# Shaping a minibinder for glutamine synthetase

Our target is the GS beta-grasp domain of chloroplastic glutamine synthetase from *Chlamydomonas reinhardtii*.

Target sequence: MAAEYIWADGNEGKPEKGMIFNEMRSKTKCFEAPLGLDASEYPDWSFDGSSTGQAEGNNSDCILRPVRVVTDPIRGAPHVLVMCEVFAPDG

Starting minibinder: SRRRQLRIMVRDAAFAYMKIARETRRQARGSGMTRREIRREIERRFAGYVRENYPPEFVPAIITRVIRAARAAQ

Predicted complex (target, then binder):
Amino acid sequence: MAAEYIWADGNEGKPEKGMIFNEMRSKTKCFEAPLGLDASEYPDWSFDGSSTGQAEGNNSDCILRPVRVVTDPIRGAPHVLVMCEVFAPDG
Amino acid sequence: SRRRQLRIMVRDAAFAYMKIARETRRQARGSGMTRREIRREIERRFAGYVRENYPPEFVPAIITRVIRAARAAQ
């Protein structure tokens, strides 16, 4: 089962926003079995924030926290899109 | 509130729209479809997705708002 984690790419030097459809990033995590549509069933994940400008290179991992889950419109059920909030690393 | 729920659903659905649009355009490469025909197919697929995956009372508003925003971005 494929779960595509989706988050906003938010740090391009404060441009005038308005790129609603073009400011999103994703990566896909595969699970052995379907986890359903409850965000609490999905583990936190991370990405290298230095590549997106969302964190410093030496302490660069950002946390992806699942907050909502919907069916993947391309792969279909039981595959999902996992909408995430982004948190900078503490540390 | 119902207004906040709609805003969240519209934003989530916009991601689904982008995925449908990208895949539909990929499938249409070399097909001879016009840009207008491709857009109408994207909208048809998106409307079907929203009907199957969102509460019926929100469906018309989600479809209208996402399609309007997508057309404005072109």

Every structure and every change in binding that we discuss comes from computation, and none has been measured in the lab.

## The first helix and the target's strands

We begin with F15Y and R65E, for which predicted binding is slightly higher. The binder's F15 rests against the target's I6, M24 and M83. Tyrosine keeps the first two, and its hydroxyl allows a hydrogen bond to target E4. Binder position 65 makes little contact either way. The binder shifts, and its D12 loses a salt bridge to target R68. This mutant becomes our working design.

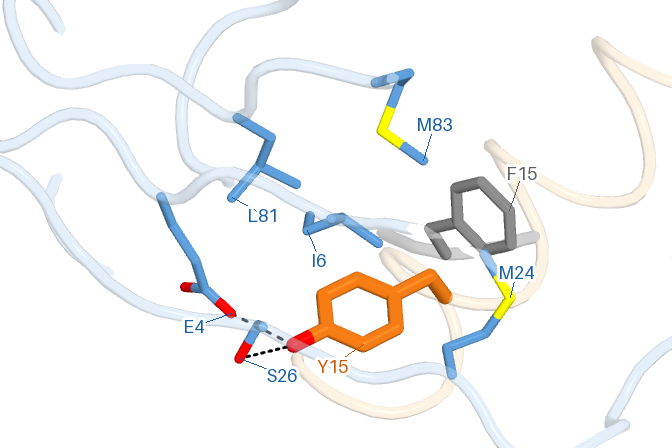
F15Y near target E4, I6, M24 and M83, with the old side chain gray, the new one orange and target residues blue. Only one of the repeated predictions is pictured each time, with dashes for its possible hydrogen bonds; the text follows the consensus of the predictions, so the two can differ.

There is reason to expect that R11M with K19V makes binding slightly stronger. Valine gives up lysine's salt bridge to target E4 and settles against the nonpolar M24, P73 and L81, while the binder's M11 only grazes the target. The binder moves again and its D12 regains target R68, so we cannot single out a cause. We keep both substitutions.

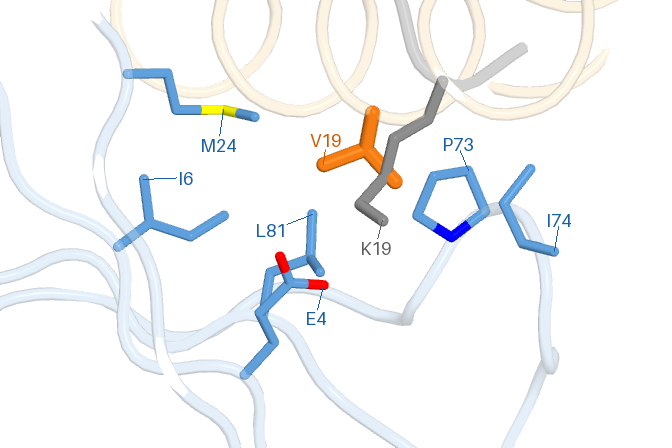
K19V among target E4, M24, P73, I74 and L81.

Should we make A14I and Y54W, recognition of the target is predicted to stay about the same. The larger side chains turn glancing contacts into fuller ones, isoleucine with target M19 and F21, tryptophan with target V70. But the binder's N53 loses its hydrogen bond to target T71, perhaps cancelling the gain. We keep neither.

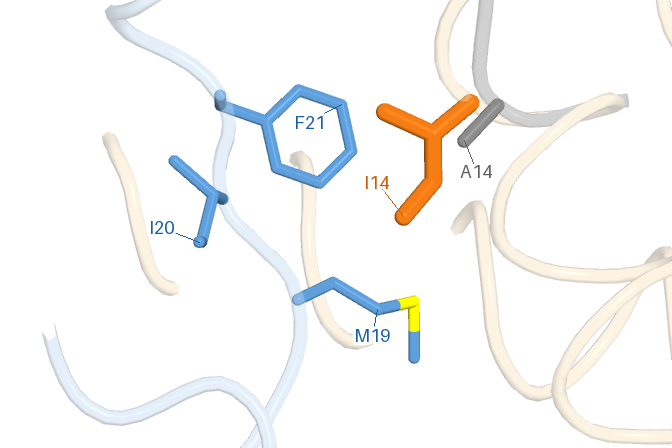
A14I beside target M19, I20 and F21.

Modelled binding for the Y15S and Y17F mutant seems far weaker than for the working design. Serine still reaches target I6 and M83 but loses M24, and binder positions 17 and 18 both loosen their hold on target F21. Removing a large ring from a hydrophobic patch is a plausible cause, though either substitution could contribute.

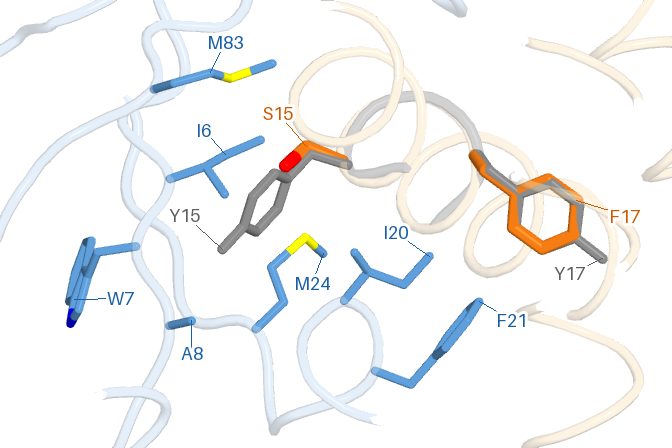
Y15S and Y17F with target I6, F21, M24 and M83.

For R22Y with E23S, predicted binding is far lower. In the working design, R22 forms a salt bridge with target E4, and E23 leans against target I74. Losing those may matter, but the mutant cannot be placed reliably, so we have no new contacts to read.

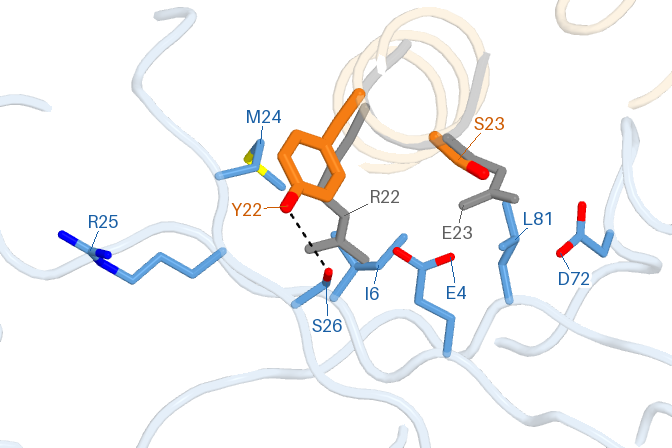
R22Y and E23S near target E4, M24 and S26, with the old binder laid onto the new pose.

## The second helix and the face of the first

We can expect V10I with Y49W to make binding neither stronger nor weaker. The binder's Y49, on its second helix, hydrogen-bonds to the backbone of target T71 and covers P73. Tryptophan, also an aromatic hydrogen-bond donor, does both jobs and reaches target V70. Binder position 10 stays at the fringe, and the working design stands.

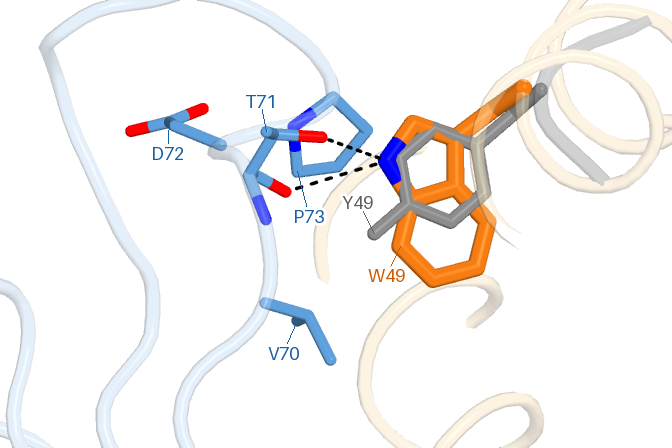
Y49W against target V70, T71 and P73.

Should we make M11W and R22Y, predicted recognition deteriorates sharply. Tryptophan spreads over a patch including target I6, A8, M24 and M83, where methionine made only light contacts elsewhere. Yet the binder shifts, its Y15 leaves target M83, and position 22 loses its salt bridge to target E4. One well-buried side chain may come at its neighbours' expense.

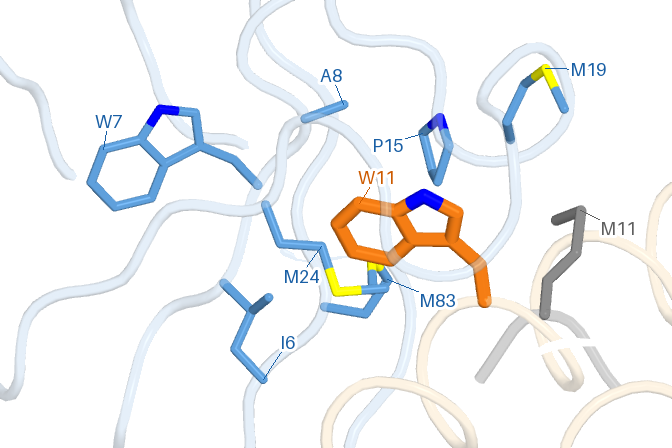
M11W among target I6, W7, A8, P15, M24 and M83.

With Y15V and A16D, computed binding seems far weaker than for the working design, and no trustworthy arrangement emerges. The old contacts suggest two reasons. Valine removes the ring that covered target I6, M24 and M83, and aspartate brings a charge close to the target's nonpolar P73 and L81.

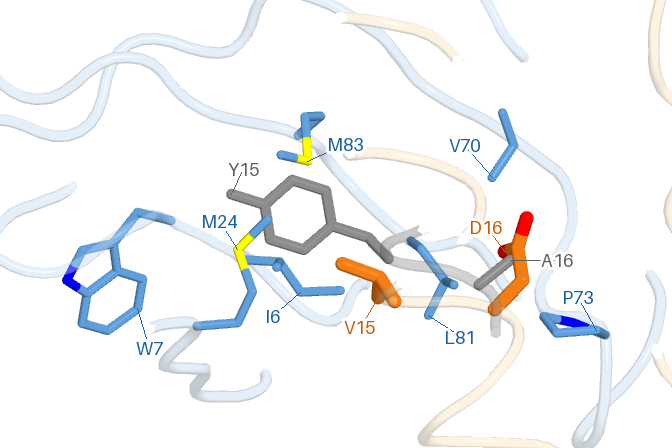
Y15V and A16D with target I6, M24, P73, L81 and M83.

For M11R, R22H and Y49V together, predicted binding is far lower, and the binder's placement is uncertain. Arginine occupied position 11 in earlier working designs, so suspicion falls on the other two. Histidine is a poor stand-in for the arginine paired with target E4, and valine's side chain cannot hydrogen-bond to target T71.

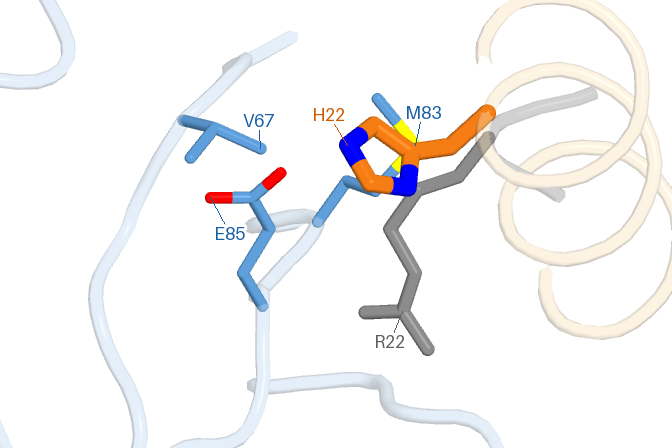
R22H near target V67, M83 and E85, with the old binder laid onto the new pose.

There is reason to expect that V19W with Y49I makes binding much weaker. Again we get no dependable structure. Tryptophan may crowd the space valine fills between target M24, P73 and L81, while isoleucine lacks the ring and hydroxyl that suited target T71 and P73.

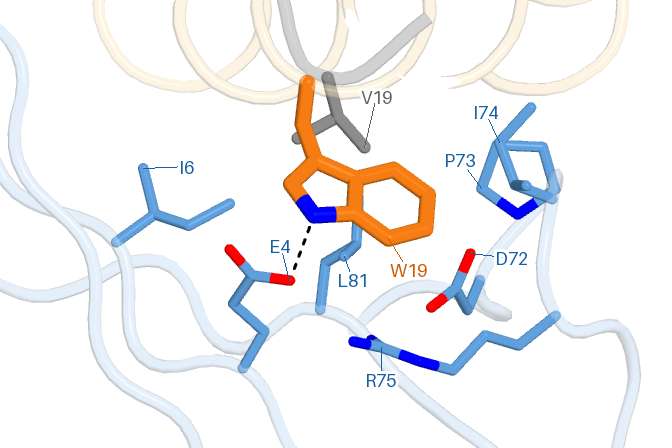
V19W among target E4, P73, I74 and L81.

## The charged rim

Should we make Q5R, V19K and E65R, recognition is predicted to improve. Two of these restore starting residues. The binder's K19 now forms salt bridges with target E4 and D72, despite the like charge of target R75 nearby, and its R65 pairs with target E16. Binder R5 makes no lasting contact. As the binder shifts, its R4 gains target E85 and its R22 releases target E4. Better charge pairing is a likely explanation, and all three substitutions enter the working design.

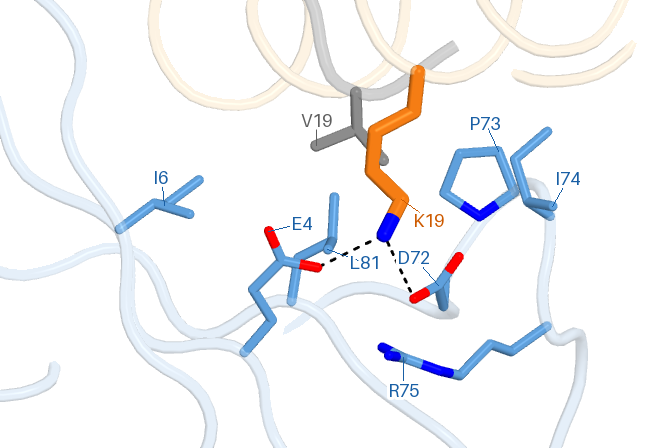
V19K with target E4, D72, I74, R75 and L81.

Predicted binding for the M18L, E23F and R65Y mutant seems level with the working design. Leucine holds target F21 but loses M24, and phenylalanine meets target I74 as glutamate did. Tyrosine trades the salt bridge with target E16 for hydrogen bonds to the backbone of target P15 and E16. We carry none forward.

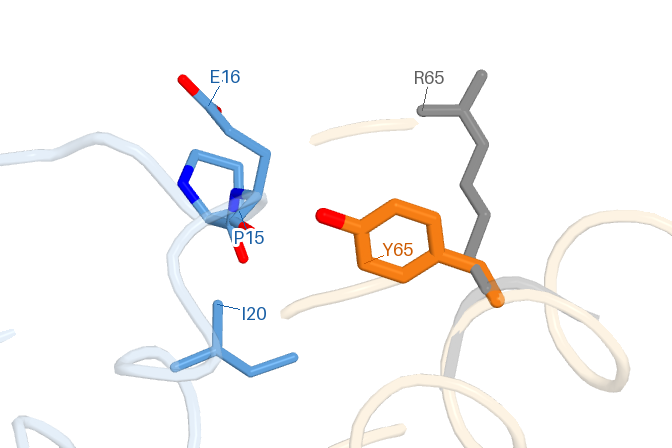
R65Y beside target P15, E16 and I20.

For A16V with R65E, predicted binding is steady. Valine touches target P73 just as alanine did. Glutamate abandons the salt bridge to target E16, which suggests that this bridge is dispensable. The working design stays.

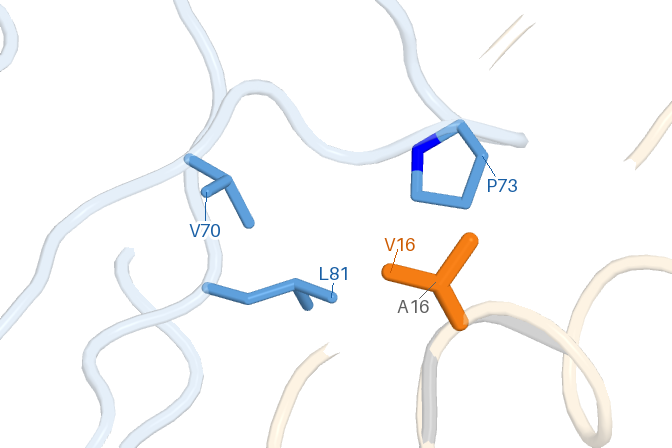
A16V near target V70, P73 and L81.

## Around the target's R68 to P73

We can expect V10L with Y49F to leave binding about where it is. Binder position 10 remains out of contact. Phenylalanine loses the hydrogen bond to the backbone of target T71 but lies against V70, T71 and P73, so the ring may matter more than the hydroxyl. Neither substitution is kept.

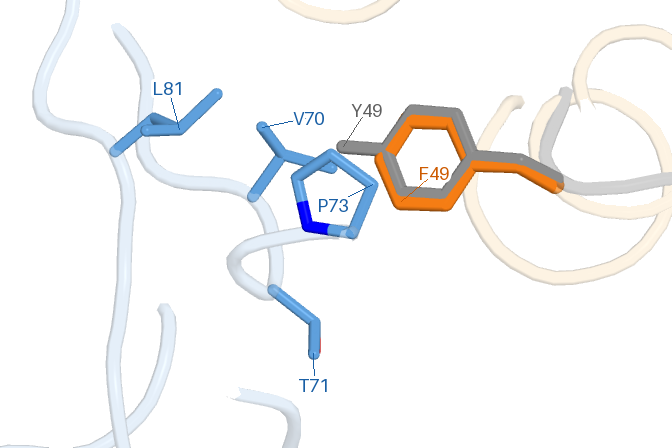
Y49F against target V70, T71 and P73.

Should we make M9A and Y49W, modelled recognition deteriorates. Alanine cannot reach target R68 as methionine did, and the binder's R4 loses its salt bridge to target E85. Tryptophan makes the same contacts as when it was tolerated earlier. That points toward M9A, although the surrounding design has changed since then.

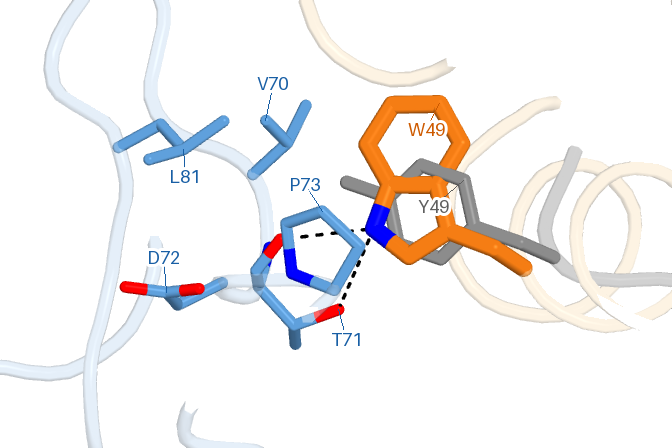
Y49W with target V70, T71, P73 and L81.

Computed binding for the Y15F, N53Q and Y54F mutant seems far weaker than for the working design. Without its hydroxyl, binder residue 15 loses hydrogen bonds to target E4 and S26, and the ring moves toward target A8, F21 and M83 as the binder shifts. Glutamine gains a hydrogen bond to target T71, but binder F54 leaves target R68 and only brushes V70. The hydroxyl at 15 is a reasonable suspect, though it is not tested alone.

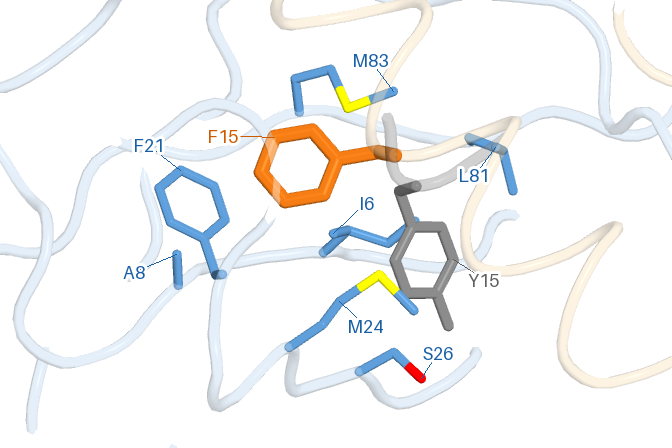
Y15F among target I6, A8, F21, M24, S26 and M83.

## What this surface wants

The best design comes from the Q5R, V19K and E65R mutant. It differs from the start by Q5R, R11M and F15Y, and its predicted binding is far stronger.

Final sequence: SRRRRLRIMVMDAAYAYMKIARETRRQARGSGMTRREIRREIERRFAGYVRENYPPEFVPAIITRVIRAARAAQ

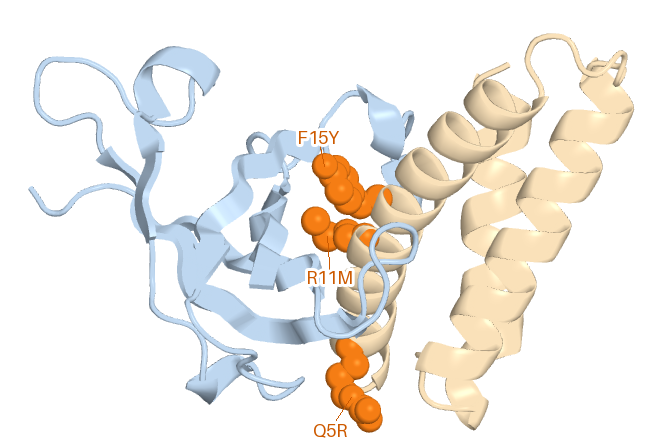
The final complex, with the target pale blue, the binder pale orange and side chains that differ from the start as orange spheres.

The predictions favor a first helix with a hydrophobic centre and charged edges. At binder position 15 they favor tyrosine, which covers target I6, M24 and L81 while hydrogen-bonding to E4 and S26. Around it, the binder's M11 meets target A8 and M83, its M18 meets target F21 and M24, and its M9 and D12 hold target R68.

At the rim they favor a positive partner for target E4, supplied in the best design by K19, which also reaches target D72. On the second helix they favor an aromatic residue at 49 against target P73, whether tyrosine, phenylalanine or tryptophan. Binder positions 10 and 65 appear forgiving.

The warnings are inferences, since every mutant combines substitutions. The predictions disfavor small residues at binder positions 9 and 15, aspartate at 16, tryptophan at 11 or 19, replacing R22, and losing the ring at 49. Extra contacts alone do not reliably improve predicted binding to this target.